# Reviewing side-chain swaps in a minibinder against a Russulaceae protease propeptide

The surface this binder covers combines strands bearing aromatic and acidic side chains with an exposed hydrophobic loop. It belongs to a protease propeptide/inhibitor from Russulaceae, and the sequence may be one domain of that protein. All structures and binding effects here are computed, and none has been measured.

Target: MAPITYKDKRYTIVFKNEVTEETVVKYMTDVVDAGGRLTQTYDWFLNGFCAAIPELHLQLLKSNNEIDYIEPEGLPKRL

Starting binder, 86 residues: LSPREMKVAGRVAKTFFKFAREEGMSFTSEQLLEIAEMVAPEAIEVLGELLRTDPEKARRLLGLDEEVLEEVARYAFRRFLERLAQ

Predicted structure:
Amino acid sequence: MAPITYKDKRYTIVFKNEVTEETVVKYMTDVVDAGGRLTQTYDWFLNGFCAAIPELHLQLLKSNNEIDYIEPEGLPKRL
Amino acid sequence: LSPREMKVAGRVAKTFFKFAREEGMSFTSEQLLEIAEMVAPEAIEVLGELLRTDPEKARRLLGLDEEVLEEVARYAFRRFLERLAQ
Repeated sequence: MAPITYKDKRYTIVFKNEVTEETVVKYMTDVVDAGGRLTQTYDWFLNGFCAAIPELHLQLLKSNNEIDYIEPEGLPKRL
Repeated sequence: LSPREMKVAGRVAKTFFKFAREEGMSFTSEQLLEIAEMVAPEAIEVLGELLRTDPEKARRLLGLDEEVLEEVARYAFRRFLERLAQ
């Protein structure tokens, strides 16, 4: 059986409260430069963004001490 | 909203999502935005009530005191869970 080609796993990246907006923008730029794609920003409440991120770059982010957490985007559910 | 009120609303929403993560919940990016927009006015309502009834706690909330932020966010999160149960 062939899998459905939803090829990009999307991740929410949330930075620590003390990280500046300028720094968060730098990380967004790094994701795009690595071949990722930004899908959403959450600047007023999460200090973070959602993006499709190449696996190698995701591993680099996971070791970053400015990040509070990284979480896969959830599947659609009714609200 | 004033800039300080927006910071309070944003931090309450962030803390709300911390509790949701602890419960194993996950959301699409669109749901995150929708829920944050729901939580923000609830947080401001609570701030307004605290300004009348417990000014010291209101000042702590305006100062982004984590303990008070968690109290407000937990209230909003429990109300959210009650709506899901209906």

The binder's first two helices and their connecting loop form the interface. Helix 1 runs past the target's Asn17, Asp68, Tyr69 and Glu71, while helix 2 covers its Gln40, Tyr42 and Trp44. Both meet the target's Phe45. Every swap is in the binder, and each mutant is built on and compared with the running best, initially the starting design.

## R11I and L33Y

Arg11 in helix 1 rests against the target's Asn17, and Leu33 in helix 2 against its Gln40 and Phe45. Swapping in isoleucine and tyrosine is expected to reduce affinity. Tyr33 adds the target's Tyr42 and a hydrogen bond to its Thr41 backbone, but Ile11 has no lasting contact, and binder Lys14 loses its bond to the target's Phe15 backbone. The helix 1 losses may outweigh the gains.

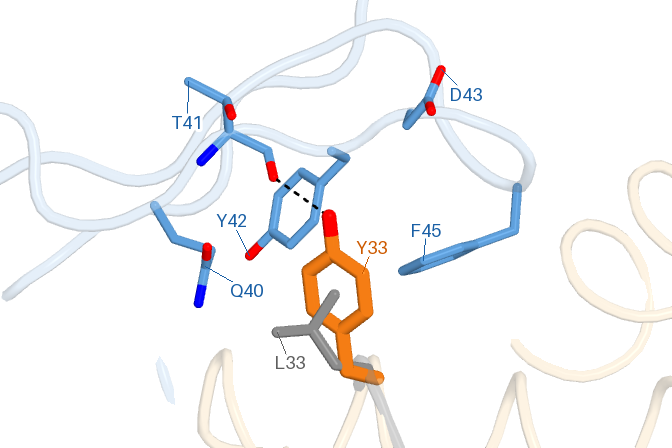
L33Y, with the old side chain gray, the new one orange, and the target's Gln40, Thr41, Tyr42 and Phe45 blue. Dashes in these pictures mark polar contacts in a single prediction; some don't hold up in repeat predictions, and the text doesn't count them.

## R11Y

Arg11, the neighbor of the target's Asn17, now changes alone to tyrosine. This mutant is a poorer predicted binder, and its placement on the target is uncertain. As with isoleucine, losing a flexible, charged side chain at this polar edge may be the cost.

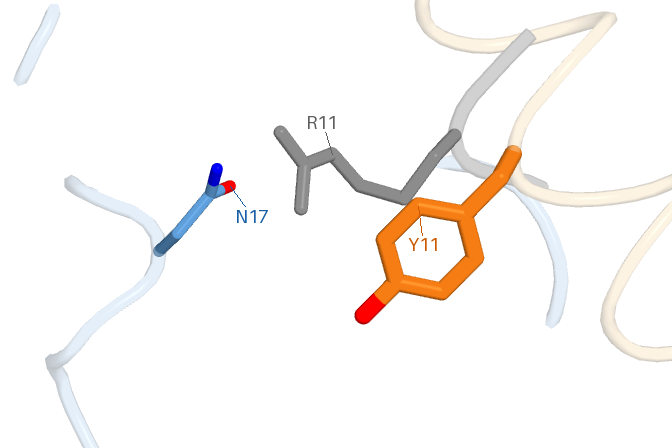
R11Y beside the target's Asn17.

## M6R and R21W

Both swaps fall in helix 1. Met6 has no regular target partner, while Arg21 lies against the target's Tyr69 and forms a salt bridge with its Glu71. Predicted affinity is much higher, and this mutant becomes the running best. Trp21 gives up the salt bridge but keeps both neighbors and reaches the target's Thr12, Val14 and Leu46. Binder Lys18 also settles against Tyr69. The broad indole plausibly covers more nonpolar surface, though Arg6, still without a partner, could contribute indirectly.

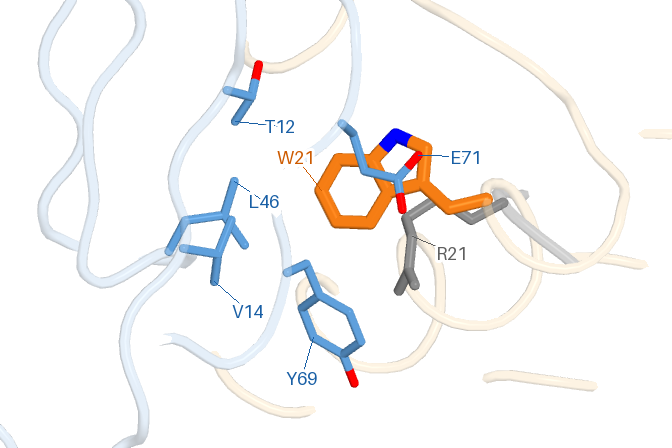
R21W among the target's Thr12, Val14, Leu46, Tyr69 and Glu71.

## G10P and L33V

Gly10 in helix 1 and Leu33 each only graze the target's Trp44 and Phe45 in the running best. Proline and valine here make a far poorer predicted binder. Pro10 meets Trp44 and Val33 meets Phe45, but binder Ala13 and Trp21 lose contact with the target's Phe45 and Leu46, respectively. Proline may distort the helix, and valine also favors helices less than leucine does.

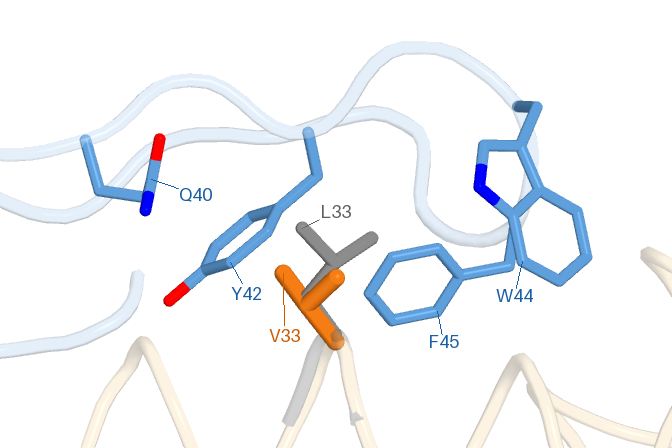
L33V near the target's Gln40, Tyr42, Trp44 and Phe45.

## F17L and S29I

Phe17 in helix 1 leans on the target's Phe45. Ser29, at the start of helix 2, touches the target's Gln40 and Cys50 and hydrogen-bonds to its Tyr42 and Glu73. With leucine and isoleucine in their places, predicted affinity is much lower, and no reliable binding arrangement emerges. Losing an aromatic pairing or crowding a small polar site could each be responsible.

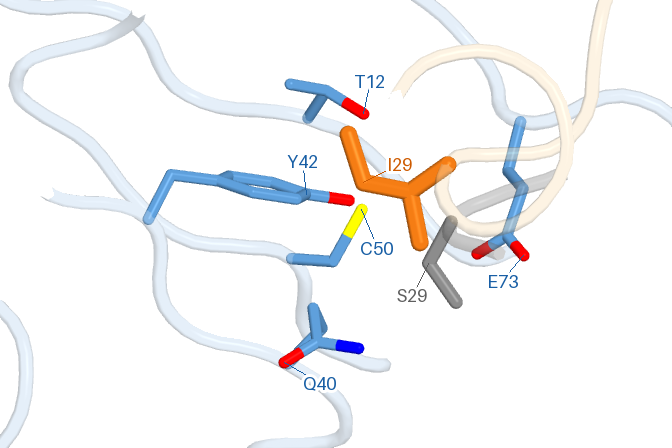
S29I laid onto the earlier design's pose, with the target's Gln40, Tyr42, Cys50 and Glu73.

## W21R and T28S

Trp21, spanning the target's strands and Leu46, returns to arginine, while loop residue Thr28, against the target's Pro76, becomes serine. The pair is expected to reduce affinity. Arg21 restores the Glu71 salt bridge but misses the target's Thr12, Val14 and Leu46. Ser28 trades Pro76 for a backbone hydrogen bond with the target's Gly74. The polar gains apparently fail to repay the lost packing.

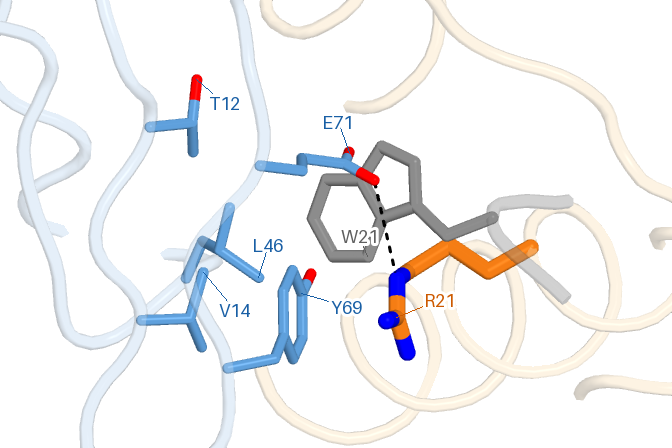
W21R with the target's Thr12, Val14, Leu46, Tyr69 and Glu71.

## W21F

Phenylalanine alone replaces Trp21, which touches the target's Thr12, Val14, Leu46, Tyr69 and Glu71. Predicted affinity is far lower. The smaller ring retains only Tyr69 and Glu71, and binder Lys18 slips off Tyr69. This isolates position 21 and suggests that tryptophan's reach matters more than simply having an aromatic ring.

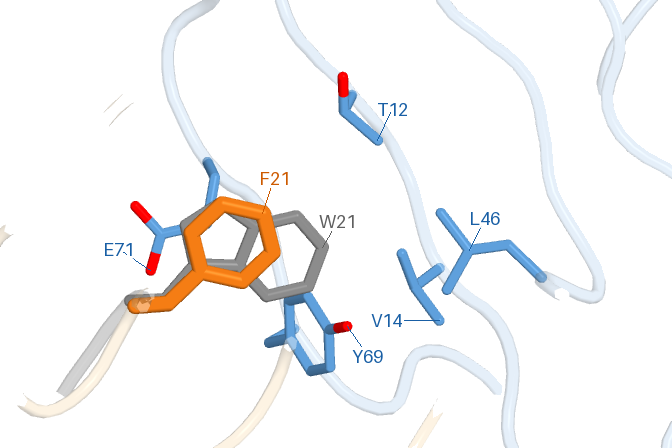
W21F facing the target's Thr12, Val14, Leu46, Tyr69 and Glu71.

## G10A

Gly10, which skims the target's Trp44 and Phe45, gains a methyl group. The result is a poorer predicted binder. Ala10 touches both rings, but binder Trp21 loses the target's Leu46 and Thr28 loses its Pro76. Even a small side chain may prop the binder away, which would also fit the proline mutant.

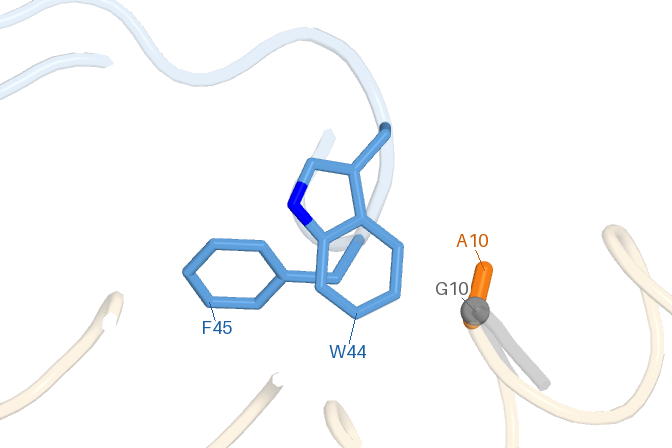
G10A next to the target's Trp44 and Phe45.

## L33F

Leu33, only brushing the target's Trp44 and Phe45, becomes phenylalanine. The swap is expected to enhance affinity and joins the running best. Phe33 lies against the target's Gln40, Tyr42 and Phe45, probably filling an aromatic patch that leucine covers loosely. Tyrosine reaches the same residues, so the first mutant's result may reflect its hydroxyl or the accompanying R11I.

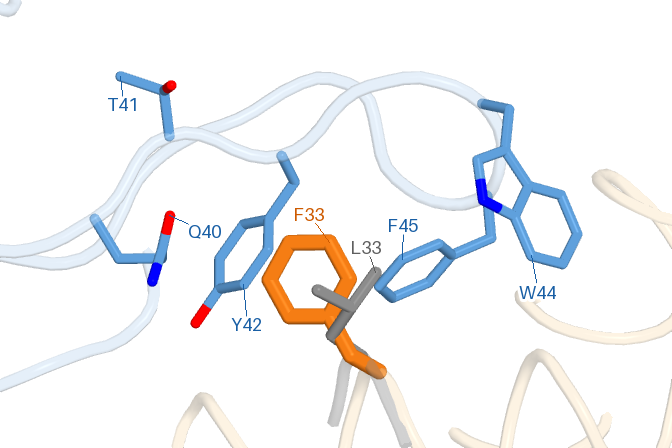
L33F with the target's Gln40, Tyr42, Trp44 and Phe45.

## A9G and E37D

Ala9 in helix 1 and Glu37 in helix 2 both sit at the fringe of the target's Trp44. Shortening them to glycine and aspartate gives much lower predicted affinity. Both remain marginal to Trp44, and the small contact shifts elsewhere do not explain the drop. Each new residue is a weaker helix former, so the fold may suffer.

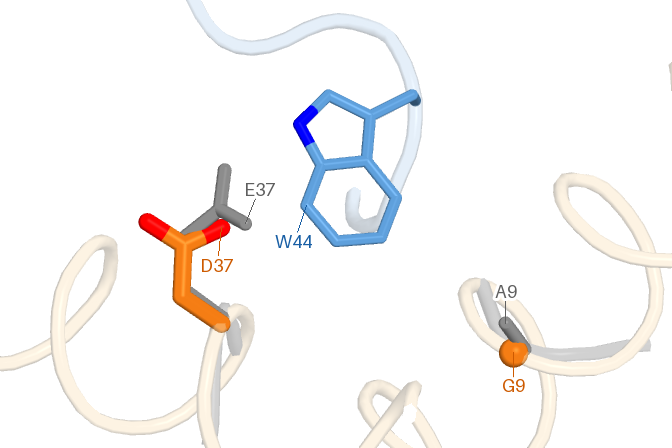
A9G and E37D around the target's Trp44.

## K14E and F27M

Lys14 in helix 1 hydrogen-bonds to the target's Asn17 and Phe15 backbone, touches its Leu46 and pairs with its Asp68. Loop residue Phe27 makes a backbone hydrogen bond with the target's Gly74. Glutamate and methionine here are expected to reduce affinity sharply, and the model cannot place this mutant reliably. Glu14 probably repels Asp68, although losing the Phe27 ring may also unsettle the loop.

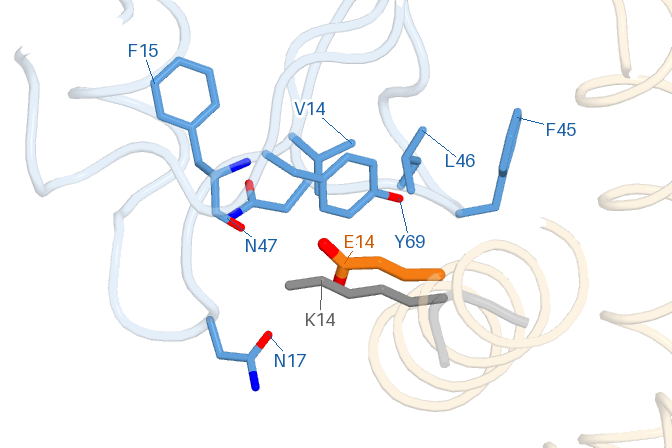
K14E near the target's Val14, Phe15, Asn17, Phe45 and Leu46.

## T15I and L32K

Thr15 in helix 1, with no persistent target contact, becomes isoleucine. Leu32 in helix 2, against the target's Tyr42 and Phe45, becomes lysine. This better predicted binder takes over as the running best. Lys32 keeps both aromatic neighbors, adds the target's Thr12 and Leu46, and forms a salt bridge with its Glu71. Binder Ser26 and Phe27 also engage Glu71, and Lys18 replaces Lys14 as the partner of the target's Asp68. Lysine's nonpolar stem and charged tip seem well matched to this site, though Ile15, still off the interface, may share the credit.

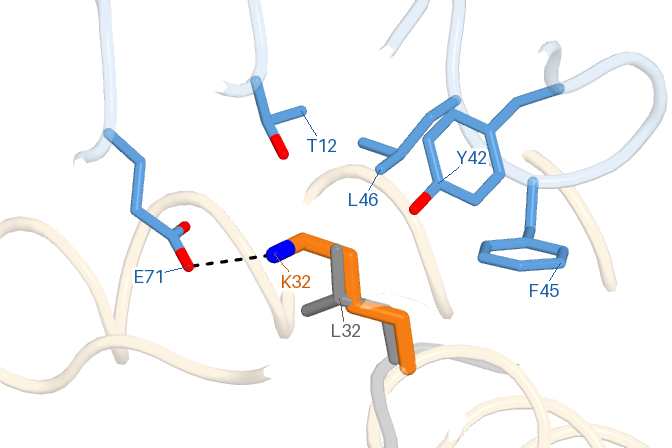
L32K among the target's Thr12, Tyr42, Phe45, Leu46 and Glu71.

## W21F and T28S

Trp21, now touching just the target's Tyr69 and Glu71, becomes phenylalanine, and Thr28, beside its Pro76, becomes serine. Predicted affinity is lower. Phe21 keeps both partners, while Ser28 leaves Pro76 and only skims the target's Glu73 and Gly74. Each smaller side chain probably buries less surface.

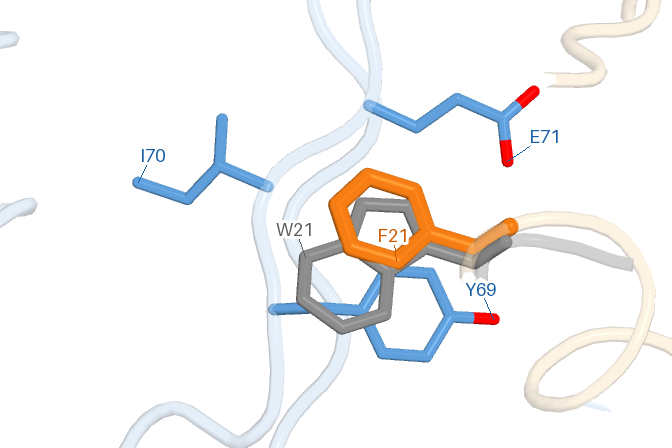
W21F beside the target's Tyr69, Ile70 and Glu71.

## K18R and R74E

Lys18 in helix 1 pairs with the target's Asp68 and rests on its Tyr69, while binder Arg74 in helix 4 has no regular target contact. Arginine and glutamate at these positions make a poorer predicted binder. Arg18 preserves both interactions and Glu74 stays off the interface, so the contacts offer no explanation.

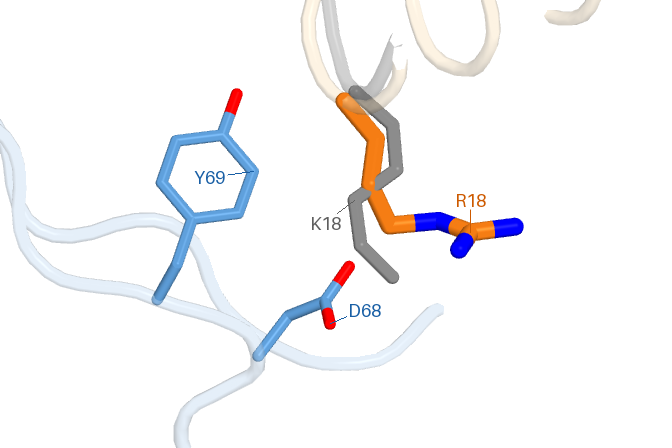
K18R with the target's Asp68 and Tyr69.

## K18R and W21F

Lys18 and Trp21 share the target's Tyr69, and also meet its Asp68 and Glu71, respectively. Changing them to arginine and phenylalanine is expected to reduce affinity. Phe21 retains its neighbors, but Arg18 holds only Tyr69. The missing salt bridge and the smaller ring could both contribute.

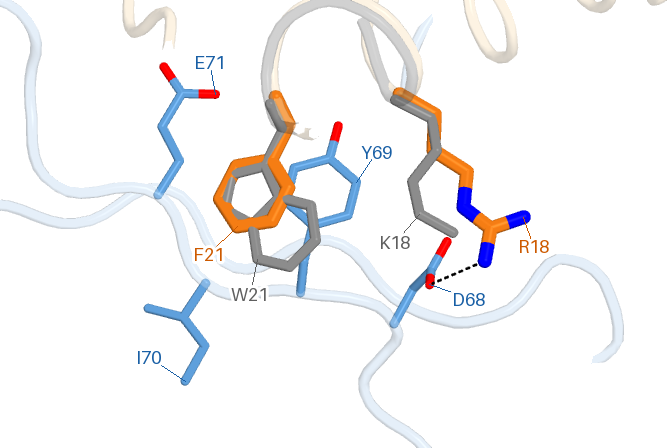
W21F and K18R along the target's Asp68, Tyr69, Ile70 and Glu71.

## K18R and T28S

Arginine replaces Lys18 at the target's Asp68 and Tyr69, and serine replaces Thr28 at its Pro76. Predicted affinity comes out lower. Arg18 keeps both partners, but Ser28 loses Pro76, and binder Phe27 loses its backbone bond to the target's Gly74. A looser loop is plausible, although K18R may carry its own cost.

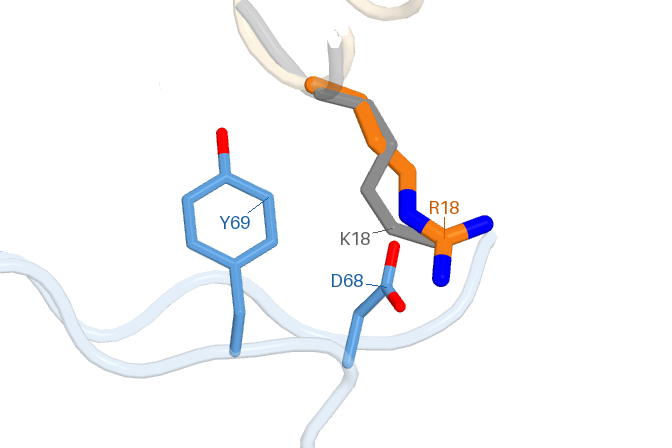
K18R facing the target's Asp68 and Tyr69.

## M25F

Met25, in the connecting loop, makes only glancing contact with the target's Glu71. The phenylalanine mutant is a poorer predicted binder. Phe25 reaches the target's Leu79, so lost contacts do not account for this; the rigid ring may fit the loop less well.

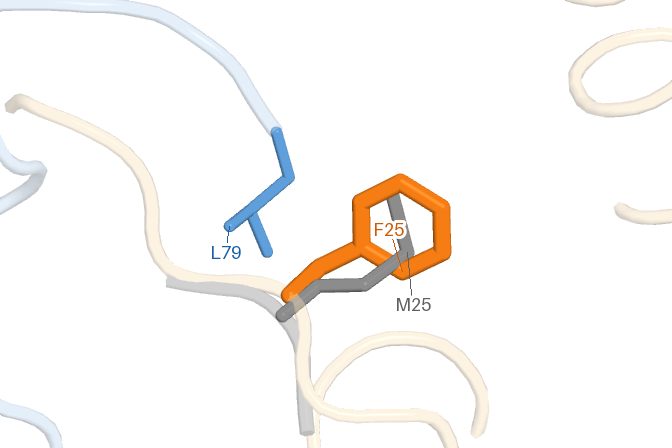
M25F near the target's Leu79.

## S26H and F33V

Loop residue Ser26 touches the target's Glu71, and Phe33 covers its Gln40, Tyr42 and Phe45. With histidine and valine, predicted affinity is lower. His26 adds the target's Pro72, but Val33 keeps only Phe45, and binder Lys32 loses the target's Thr12. Uncovering the aromatic patch is the likelier cause, in keeping with L33F.

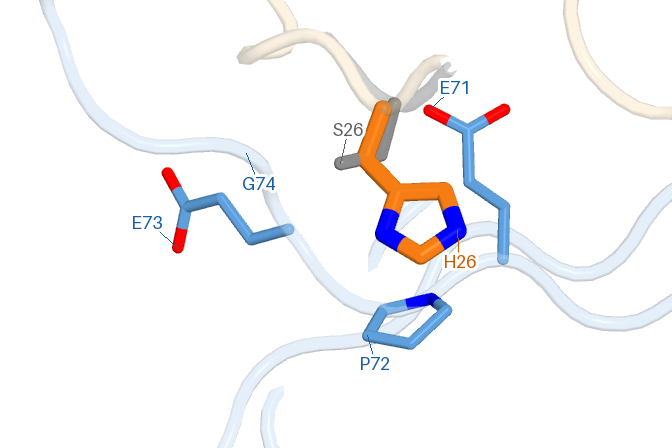
S26H beside the target's Glu71, Pro72, Glu73 and Gly74.

## K18R and K32R

Both lysines become arginine: Lys18 at the target's Asp68 and Tyr69, and Lys32 at its Thr12, Tyr42, Phe45, Leu46 and Glu71. This is expected to reduce affinity greatly. Both salt bridges survive, and Arg32 hydrogen-bonds to Thr12 and Tyr42, but it leaves Phe45 and Leu46 while Arg18 leaves Tyr69. Charge alone seems insufficient without lysine's packing.

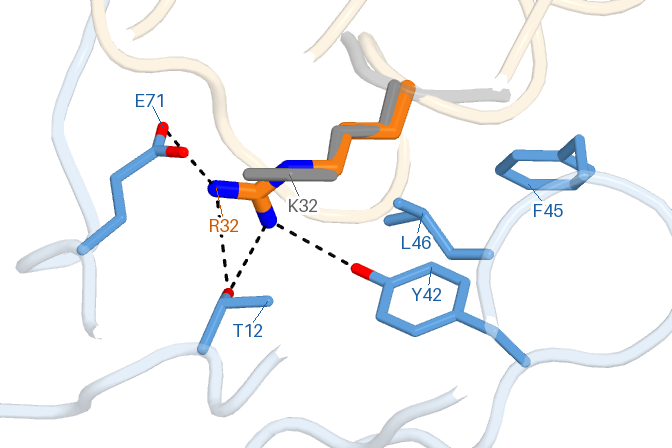
K32R with the target's Thr12, Tyr42, Phe45, Leu46 and Glu71.

## The resulting design

The overall best carries M6R, T15I, R21W, L32K and L33F. It is a far better predicted binder than the start, with a confidently modelled interface.

Final binder: LSPRERKVAGRVAKIFFKFAWEEGMSFTSEQKFEIAEMVAPEAIEVLGELLRTDPEKARRLLGLDEEVLEEVARYAFRRFLERLAQ

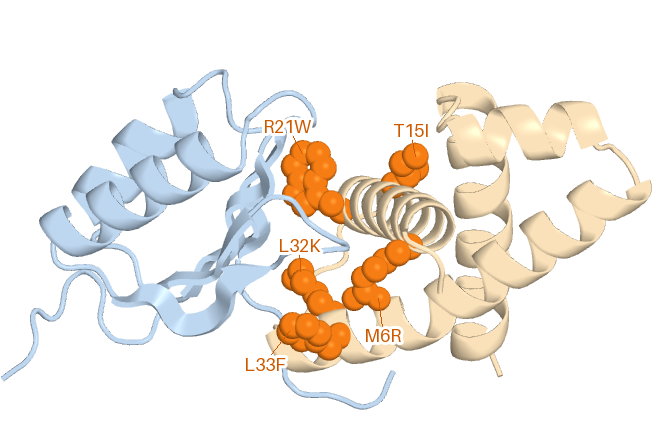
The whole final complex, with the target pale blue, the binder pale orange and the side chains that differ from the start as orange spheres.

## What this target wants

The predictions favor aromatic cover combined with well-placed lysines. Single swaps support tryptophan at binder position 21, over the target's Tyr69 and Glu71, and phenylalanine at 33, over its Gln40, Tyr42 and Phe45. Paired swaps point to Lys32, lying along the target's hydrophobic residues to reach Glu71, and Lys18, meeting its Asp68 and Tyr69.

Around this core, the favored design keeps Phe17 on the target's Phe45 and Leu46, Lys14 bonded to its Asn17, and a small polar Ser29 by its Tyr42. Binder Phe27 and Thr28 hold the target's Gly74 and Pro76, and alanines at 36 and 40 lie against its Trp44.

The predictions disfavor alanine or proline at binder position 10, tyrosine at 11, and phenylalanine at 21 or 25. From combined swaps only, they also argue against an acid at 14, arginine at 18 or 32, serine at 28, valine at 33, and weak helix formers within the two binding helices.